Substitutions in a minibinder against a DUF1285 protein

The target was a DUF1285 domain-containing protein from Cellvibrionaceae, possibly a single domain of it. Its site combined helices, strands and loops, with nonpolar side chains alongside charged ones.

Target sequence: MNSPTSSILDTIADLEKQYCDKLPPVHLWSPELNGDLDMRIDREGQWFYQGSRIERLPMVKMFSTILKREADDYFLVTPVEKWRIQVEVAPFLITAWREVDANGEPGLALATNVGTEFLLDGDHPMWVDVATDGSPLPSVMVRGNLPGLLSRAVYYQLAEIATEEDGRFFVQSCGERFYLG

Starting binder, 65 residues: MEEEEEFDEEEFEEIIESFESNGGRGGLKIIIRLLLENDDDDEVIEKFFIKIILLMAKKKKKKKQ

This is the structural model for those sequences.
Amino acid sequence: MNSPTSSILDTIADLEKQYCDKLPPVHLWSPELNGDLDMRIDREGQWFYQGSRIERLPMVKMFSTILKREADDYFLVTPVEKWRIQVEVAPFLITAWREVDANGEPGLALATNVGTEFLLDGDHPMWVDVATDGSPLPSVMVRGNLPGLLSRAVYYQLAEIATEEDGRFFVQSCGERFYLG
Amino acid sequence: MEEEEEFDEEEFEEIIESFESNGGRGGLKIIIRLLLENDDDDEVIEKFFIKIILLMAKKKKKKKQ
């Protein structure tokens, strides 16, 4: 009855009621760096641990909730640990989009490979980097300073509905223009 | 009373022991190993992960006191 496991389970149940459906408060955690974790996110948003792909999407989504970025480095953090990971381009991939009504204005909602969705607006800046081979790296801020790379399919689909002006392409969302190139 | 399948108590105790003995250091690697080796339902895995993260947060608050 008084095992540590039993007491801890009761405590966790109470905490779950407080934090149901909320992201972990990663921004409040600043532990010391523990080192490098053999975890890698490739440009398609796939996660690899010790060279093996993590195939279960809920695990990928779960680990993505504790991502933290400092300058150009990415980490997984807990309240007591921080581990550097490798990110090839961006930790998220944008895999889908849809037209939505944003408070009476036309808007675009973007979805990540882990199932999060957000409105393309001023809180989620978009830009296009150019790789050394000249290919575009269209990107968007997904959450805080964590970016997402537009998949080729999404990039081309948005380009098909884009407005061309003086050789440049943009989409409009929430009354703002977002350039694709 | 038997609601849904819960995460294995033995695996949970291992994480608790690491948390108590090492202040939670190295616990993320243990969590990753257990989650990747486990074939439980996705819903169970998500609940387990959240439970462990919240427990780590609670222990950090007690250290500040």
């Amino acid at each position: 009855m008084n095992s540590p496991t039993s007491s801890i389970l009761d405590t966790i149940a109470d905490l779950e009621k407080q934090y149901c459906d909320k992201l972990p408060p990663v921004h409040l955690w600043s532990p010391e760096l523990n080192g490098d974790l053999d975890m890698r996110i490739d440009r398609e948003g796939q996660w690899f641990y010790q060279g093996s792909r993590i195939e279960r999407l809920p695990m990928v989504k779960m680990f993505s909730t504790i991502l933290k970025r400092e300058a150009d480095d990415y980490f997984l953090v807990t309240p007591v640990e921080k581990w550097r990971i490798q990110v090839e381009v961006a930790p998220f991939l944008i895999t889908a989009w849809r037209e939505v009504d944003a408070n009476g204005e036309p808007g675009l909602a973007l979805a990540t490979n882990v199932g999060t969705e957000f409105l393309l607006d001023g809180d989620h800046p978009m830009w296009v980097d150019v790789a050394t081979d000249g290919s575009p790296l269209p990107s968007v801020m997904v959450r805080g300073n964590l970016p997402g790379l537009l998949s080729r399919a999404v990039y081309y689909q948005l380009a098909e509905i884009a407005t061309e002006e003086d050789g440049r392409f943009f989409v409009q969302s929430c009354g703002e223009r977002f350039y694709l190139g | 009373m038997e609601e849904e399948e819960e995460f294995d108590e033995e695996e949970f105790e291992e994480i608790i022991e690491s948390f108590e003995s090492n202040g939670g250091r190295g616990g993320l690697k243990i969590i990753i190993r257990l989650l990747l080796e486990n074939d439980d339902d996705d819903e169970v895995i998500e609940k387990f992960f959240i439970k462990i993260i919240l427990l780590m947060a609670k222990k950090k608050k007690k250290k500040k006191q």

All structures and binding outcomes here were predicted from modeled complexes, and none was measured.

The binder's second helix lay against target Leu37, Tyr49, Phe63 and Trp83. Its third ran from target Arg56 past Met62 to Pro79. Below, substituted residues always belong to the binder and the partners they touch to the target.

Round 1 made R25K, K29P, I31L and K60L in the starting design. Arg25 had grazed target Asn34 and Glu81, Lys29 had rested on Leu37 and Trp83, Ile31 had no lasting partner, and Lys60 had hydrogen-bonded to the Pro79 backbone. Predicted affinity increased, and the variant became the running best. Pro29 kept the same partners, while Leu60 gave up the hydrogen bond and lay against target Pro79 and Val80. Shedding charge beside nonpolar surfaces may have helped, though no substitution was isolated.

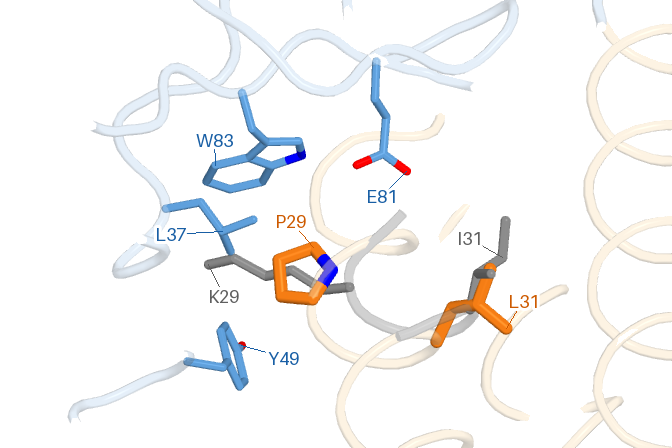
K29P and I31L near target Leu37, Tyr49, Glu81 and Trp83, with old side chains gray, new ones orange and target residues blue. These views use one predicted model apiece and draw its polar contacts as dashes; only those that persist from model to model count as bonds in the text.

Round 2 tried L28Q, I45V, F49M and L54N. Leu28 had sat among target Ile66, Leu76, Thr78 and Trp83, Ile45 against Met59 and Met62, Phe49 against Tyr19, Met62 and Ile66, and Leu54 against Leu15 and Glu16. Predicted affinity declined sharply. No reliable complex emerged, perhaps because a polar amide suited the greasy pocket around position 28 poorly and the aromatic ring at 49 was gone.

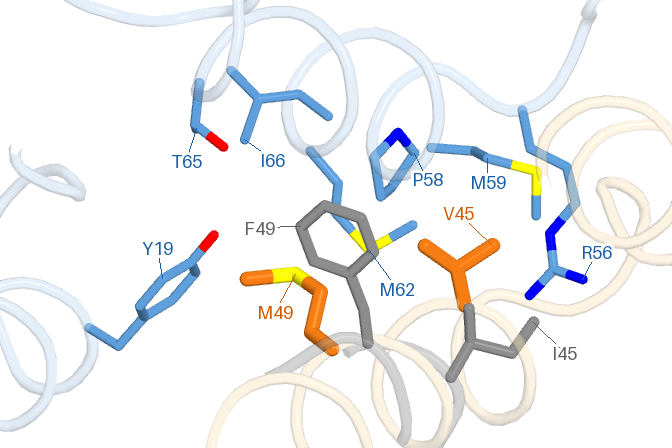
F49M and I45V, overlaid on the earlier complex, near target Tyr19, Met59, Met62 and Ile66.

Round 3 combined L28W, P29Q, D42K and K61T. Leu28 had occupied its pocket, Pro29 had touched target Leu37 and Trp83, Asp42 had formed a salt bridge with Arg56, and Lys61 had met Ile8. The modeled bond with the target was far weaker than in the running best. The binder's placement was uncertain. Tryptophan may have overfilled the pocket, and Lys42 could have repelled target Arg56.

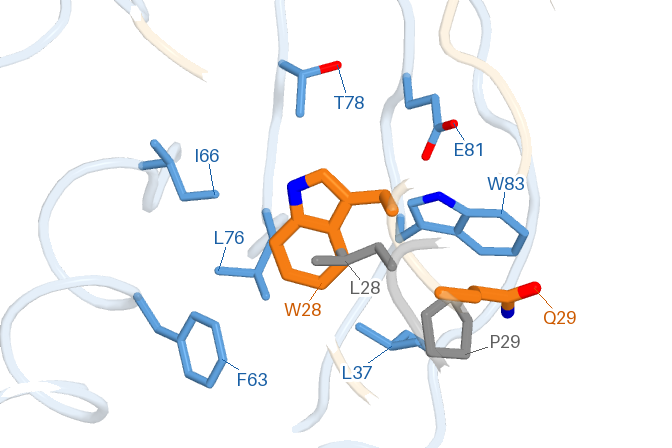
L28W and P29Q near target Leu37, Ile66, Leu76 and Trp83.

Round 4 introduced G26A, L28I, L35Y and D42I. The backbones of Gly26 and Leu28 had hydrogen-bonded to target Glu81, Leu35 had touched Met59 and Phe63, and Asp42 had paired with Arg56. In silico, the set raised affinity, and it was carried forward. The binder shifted, and Ile28 kept its pocket and hydrogen bond while also reaching target Val77. Tyr35 hydrogen-bonded to Arg56 and lay along Met59 and Met62, and binder Glu46 took over the salt bridge. These gains plausibly outweighed the bond lost at position 26.

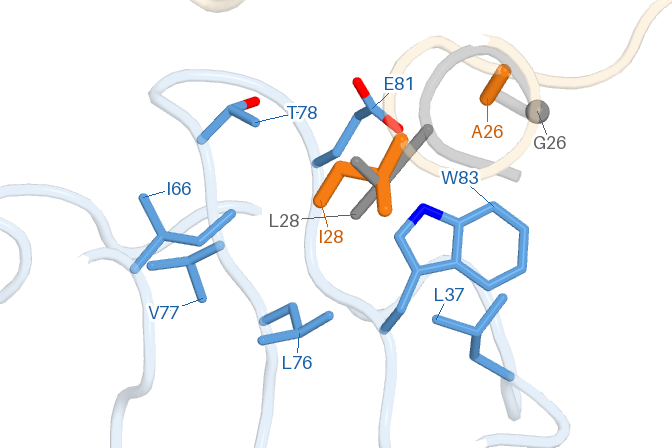
L28I and G26A near target Leu76, Val77, Glu81 and Trp83.

Round 5 applied E46K, F49Y, I53M and K61N. Glu46 had paired with target Arg56, Phe49 had pressed on Met62, Phe63 and Ile66, Ile53 had touched Thr78, and Lys61 had skimmed Ile8 and Val80. Contact with the target was predicted to weaken greatly. The model gave no trustworthy arrangement. Placing a positive charge near target Arg56 and a hydroxyl in a nonpolar patch were both possible costs.

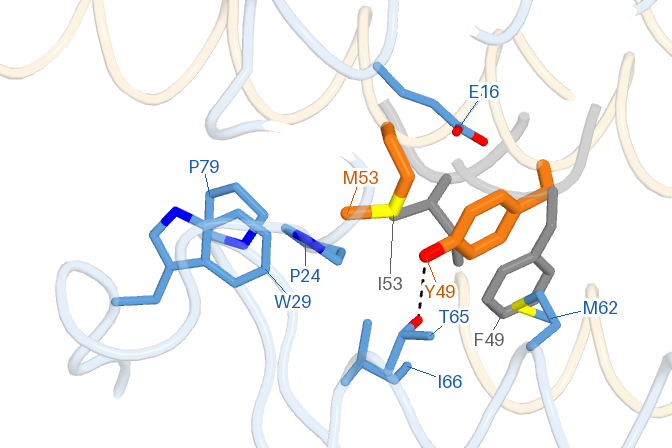
F49Y and I53M near target Trp29, Met62, Ile66 and Pro79.

Round 6 tested I28Q, I45M, F49Y and L54M. Ile28 had filled the pocket by target Leu76 and Trp83, Ile45 and Phe49 had shared Met62, and Leu54 had touched Ile12, Leu15, Glu16 and Pro79. On this prediction, binding became much weaker. The binder found no definite position. Gln28 and Tyr49 had each appeared in an earlier loss, suggesting that polar groups were costly to bury there.

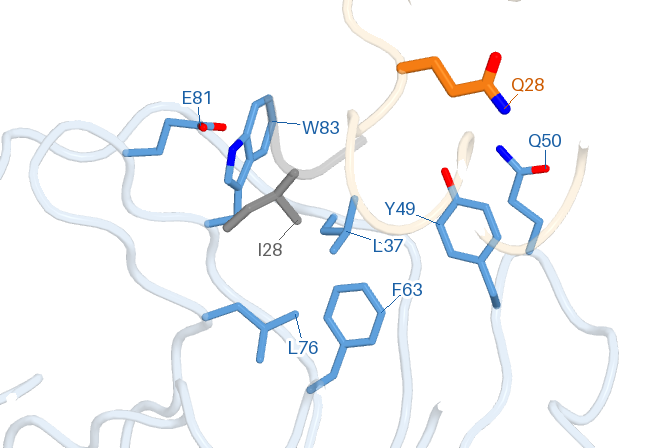
I28Q, overlaid on the earlier complex, near target Phe63, Leu76, Glu81 and Trp83.

Round 7 made A26F, L31F, I32E and E46I. Ala26 had brushed target Glu81 and Trp83, Leu31 had touched Phe63, Ile32 had nestled among Leu37, Tyr49, Met59 and Phe63, and Glu46 had paired with Arg56. Computed affinity decreased steeply from the running best. The complex was too uncertain to read, but a carboxylate in the hydrophobic surroundings of position 32 was a likely burden.

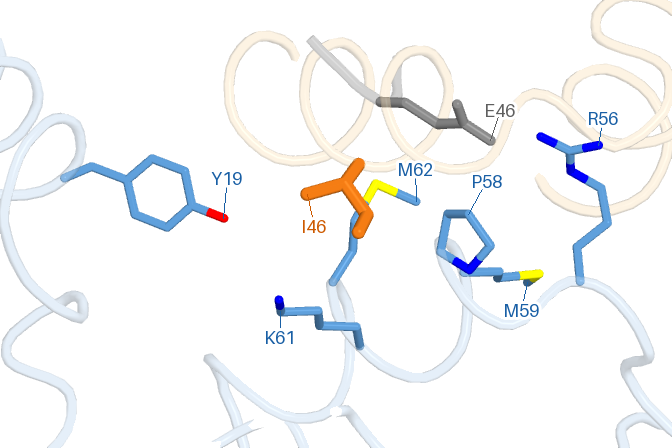
E46I, overlaid on the earlier complex, near target Arg56, Pro58 and Met62.

Round 8 tried A26K, Y35L, I53L and L54E. Ala26 had made only glancing contact, Tyr35 had engaged target Arg56, Met59 and Met62, Ile53 had touched Thr78, and Leu54 had lain by Leu15 and Glu16. Predicted affinity declined markedly. In a shifted complex, Leu35 touched target Met59 and Phe63 but not Arg56, and binder Glu46 lost its salt bridge. Leu53 added target Tyr19, while Glu54 only grazed Glu16. The loosened hold on Arg56 may have contributed.

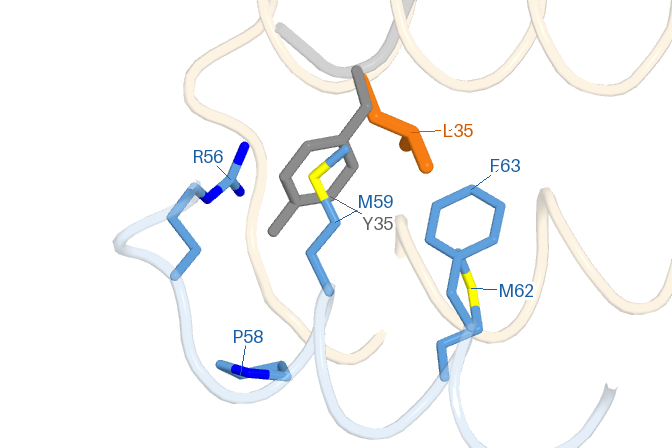
Y35L near target Arg56, Met59, Met62 and Phe63.

Round 9 combined Y35N, L36A, E46L and F49Y. Tyr35 and Glu46 had held target Arg56, Leu36 had touched Tyr49 and Met59, and Phe49 had covered Met62, Phe63 and Ile66. The predicted bond was far weaker than in the running best. No dependable binding mode appeared. Shorter side chains at 35 and 36 probably left nonpolar target surface uncovered, and Tyr49 recurred in the binder.

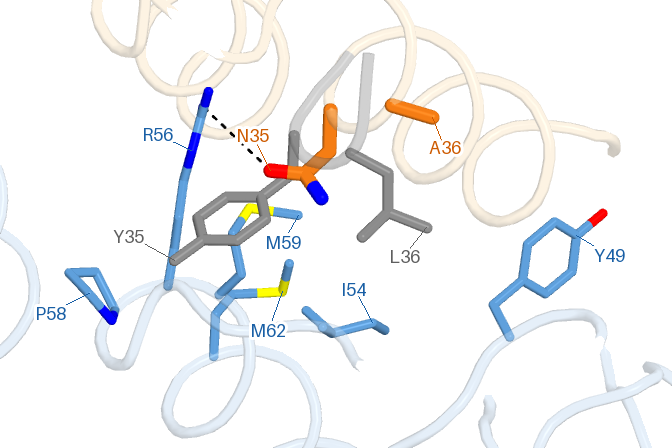
Y35N and L36A near target Tyr49, Ile54, Arg56 and Met59.

Round 10 introduced I28V, Y35F, E46K and K61N. Ile28 had filled its pocket, Tyr35 and Glu46 had bonded to target Arg56, and Lys61 had lightly touched Ile8 and Val80. In silico, the set lowered affinity drastically. The model could not place the binder with confidence. Valine may have underfilled the pocket, while both the hydroxyl and the carboxylate that had served Arg56 were removed.

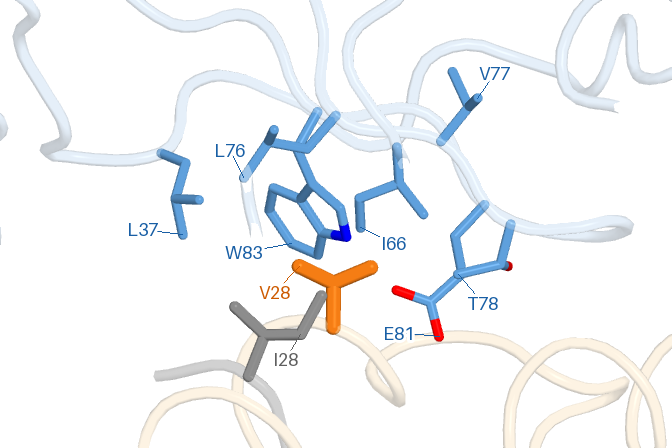
I28V near target Ile66, Leu76, Val77 and Trp83.

Round 11 applied D40V, I42D, I45M and M56G. Asp40 and Met56 had lacked stable partners, Ile42 had leaned on target Arg56, and Ile45 on Met62. Contact was predicted to strengthen, and this variant became the running best. As the binder shifted, Asp42 regained the salt bridge to Arg56 and Glu46 lost it. Val40 and Tyr35 made backbone hydrogen bonds to that arginine, the latter replacing a side-chain bond. Met45 and Gly56 hardly met the target, so the rearrangement around Arg56 seemed the likelier source of the gain.

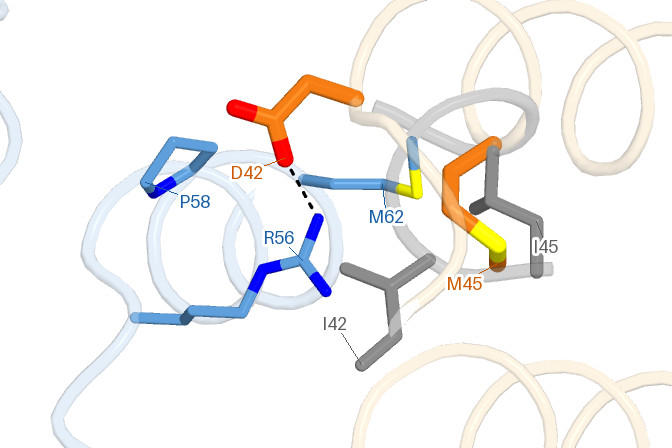
I42D and I45M near target Arg56, Pro58 and Met62, with the old binder overlaid on the new complex.

Round 12 tested G24A, A26K, I53L and L54E. Gly24 and Ala26 had skimmed target Glu81, Ile53 had touched Trp29 and Pro79, and Leu54 had touched Leu15 and Glu16. On this prediction, binding became stronger, and the set was kept. Leu53 spread across target Leu15, Pro24, Trp29 and Thr78, and binder Ala57 met Pro79, perhaps offsetting the repulsion between Glu54 and target Glu16. The last three substitutions had also appeared in round 8, which cast suspicion on Y35L there, although the backgrounds differed.

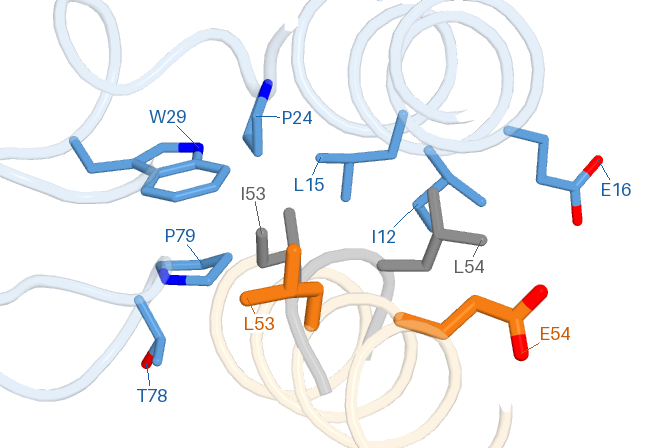
I53L and L54E near target Leu15, Glu16, Pro24 and Trp29.

Round 13 made I32L, Y35L, G56A and A57E. Ile32 had sat among target Leu37, Met39, Tyr49, Met59 and Phe63, and Tyr35 had spanned Arg56, Met59, Met62 and Phe63. Gly56 had grazed Pro79, and Ala57 had touched Ile12 and Pro79. Predicted affinity decreased relative to the running best. Leu32 lost target Met59, Leu35 lost Arg56 and Met62, and Glu57 lost Ile12. Binder Asp39 also lost a salt bridge to Arg56, so a weaker grip on the arginine was again a possible cause.

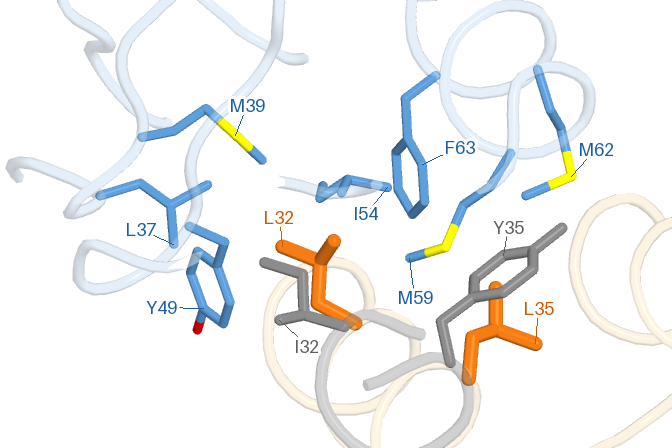
I32L and Y35L near target Tyr49, Met59, Met62 and Phe63.

Round 14 tried K25I, G27S, A57P and K61N. Lys25 and Gly27 had made backbone hydrogen bonds to target Asn34 and Glu81 respectively, Ala57 had touched Ile12 and Pro79, and Lys61 had touched Leu9. Predicted affinity declined sharply. Ser27 added a hydrogen bond to Glu81, but Ile25 lost Asn34, and Pro57 and Asn61 had no lasting partners. Proline, which lacks a backbone amide hydrogen, may have disrupted the third helix.

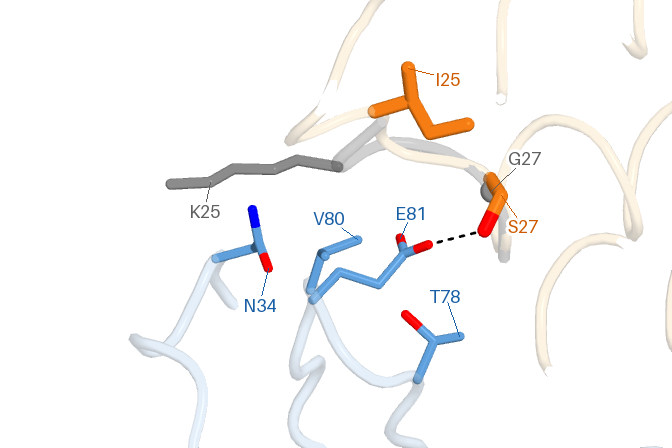
K25I and G27S near target Asn34, Val80 and Glu81.

Round 15 combined I32L, G56A, K58E and K64Q. Ile32 had occupied its hydrophobic cluster, Gly56 had grazed target Pro79 and Val80, and neither lysine had a regular partner. The modeled bond was about as strong as in the running best, which was retained. Leu32 kept its partners except target Met59, Ala56 settled on Pro79, and binder Tyr35 moved toward target Ile54 and the backbones of Glu55 and Arg56. I32L and G56A thus looked tolerable, pointing to Y35L or A57E in round 13.

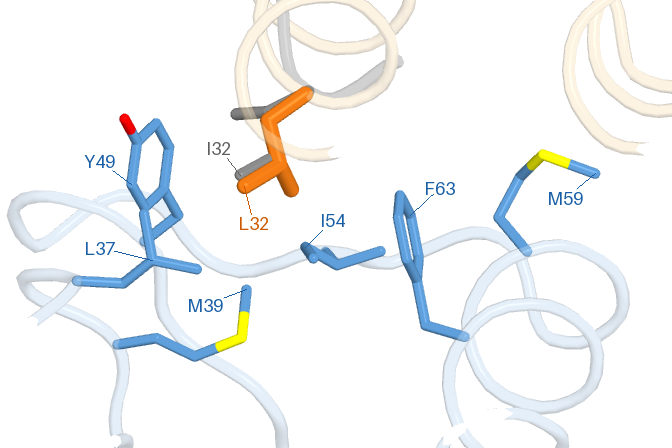
I32L near target Leu37, Met39, Tyr49 and Phe63.

Round 16 introduced K25M, P29M, K58Y and L60V. Lys25 had bonded to target Asn34, Pro29 had rested on Trp83, Lys58 had been free, and Leu60 had brushed Pro79 and Val80. In silico, affinity fell greatly. Met25 lost Asn34, Met29 stayed on Trp83, Tyr58 found no partner, and Val60 touched Pro79. Binder Ile32 and Tyr35 lost target Met59 and Met62 respectively, but they had done so in round 15 too. The contacts did not fully explain so large a drop.

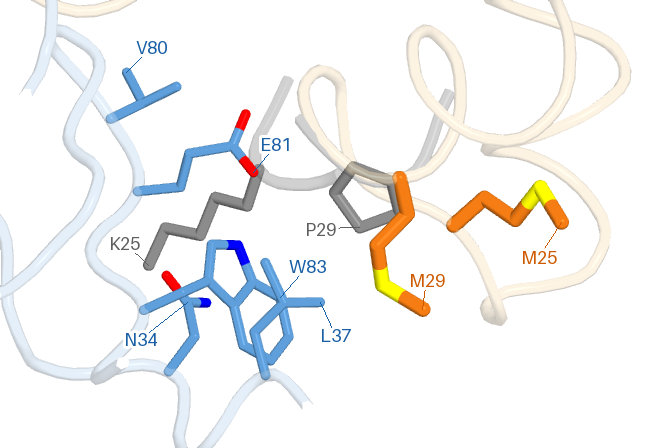
P29M and K25M near target Asn34, Glu81 and Trp83.

Round 17 applied Y35L, G56A, A57E and K64Q. Tyr35 had stretched from target Arg56 to Phe63, Gly56 and Ala57 had lain by Pro79, and Lys64 had been free. Contact was predicted to weaken. Leu35 kept only target Met59, Glu57 lost Ile12, and binder Asp39 again lost its salt bridge. Since G56A and K64Q had been tolerated in round 15, Y35L or A57E was probably responsible, though the two could not be separated.

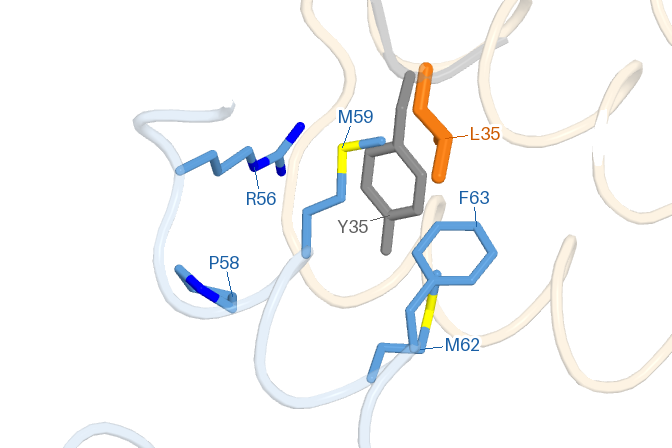
Y35L near target Arg56, Met59, Met62 and Phe63.

The best design overall came from round 12 and accumulated the substitutions of rounds 1, 4, 11 and 12. Its interface was modeled with confidence, and its predicted binding was far better than that of the start.

Final binder: MEEEEEFDEEEFEEIIESFESNGAKKGIPILIRLYLENDVDDEVMEKFFIKILELGAKKLKKKKQ

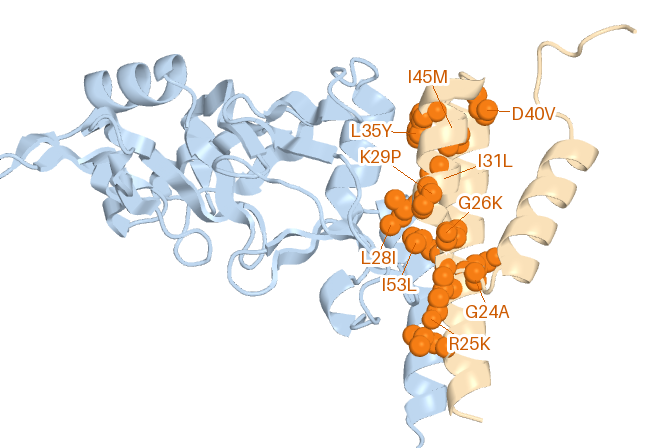
The whole final complex, with the target pale blue, the binder pale orange and side chains differing from the start as orange spheres.

The predictions favored a hydrophobic center held by polar contacts at its edges, although grouped substitutions left each preference an inference. The center called for isoleucine or leucine at binder position 28, in the pocket by target Leu76 and Trp83, and at 32, against Leu37, Tyr49 and Phe63. Phenylalanine at 49 covered target Met62 and Ile66, leucine at 53 reached Pro24 and Trp29, and a small alanine at 57 fitted by Ile12 and Pro79. At the edges, target Arg56 was best served by binder Tyr35, the acidic Asp39 and Asp42, and the Val40 backbone. Target Glu81 and Asn34 bonded to the backbone at the start of the second helix.

The predictions disfavored variants with polar, much larger or smaller side chains at 28, a charge at 32, or lysine at 42 or 46 near target Arg56. They also disfavored those with glutamate or proline at 57, and every variant that replaced Lys25, Tyr35, Phe49 or Lys61.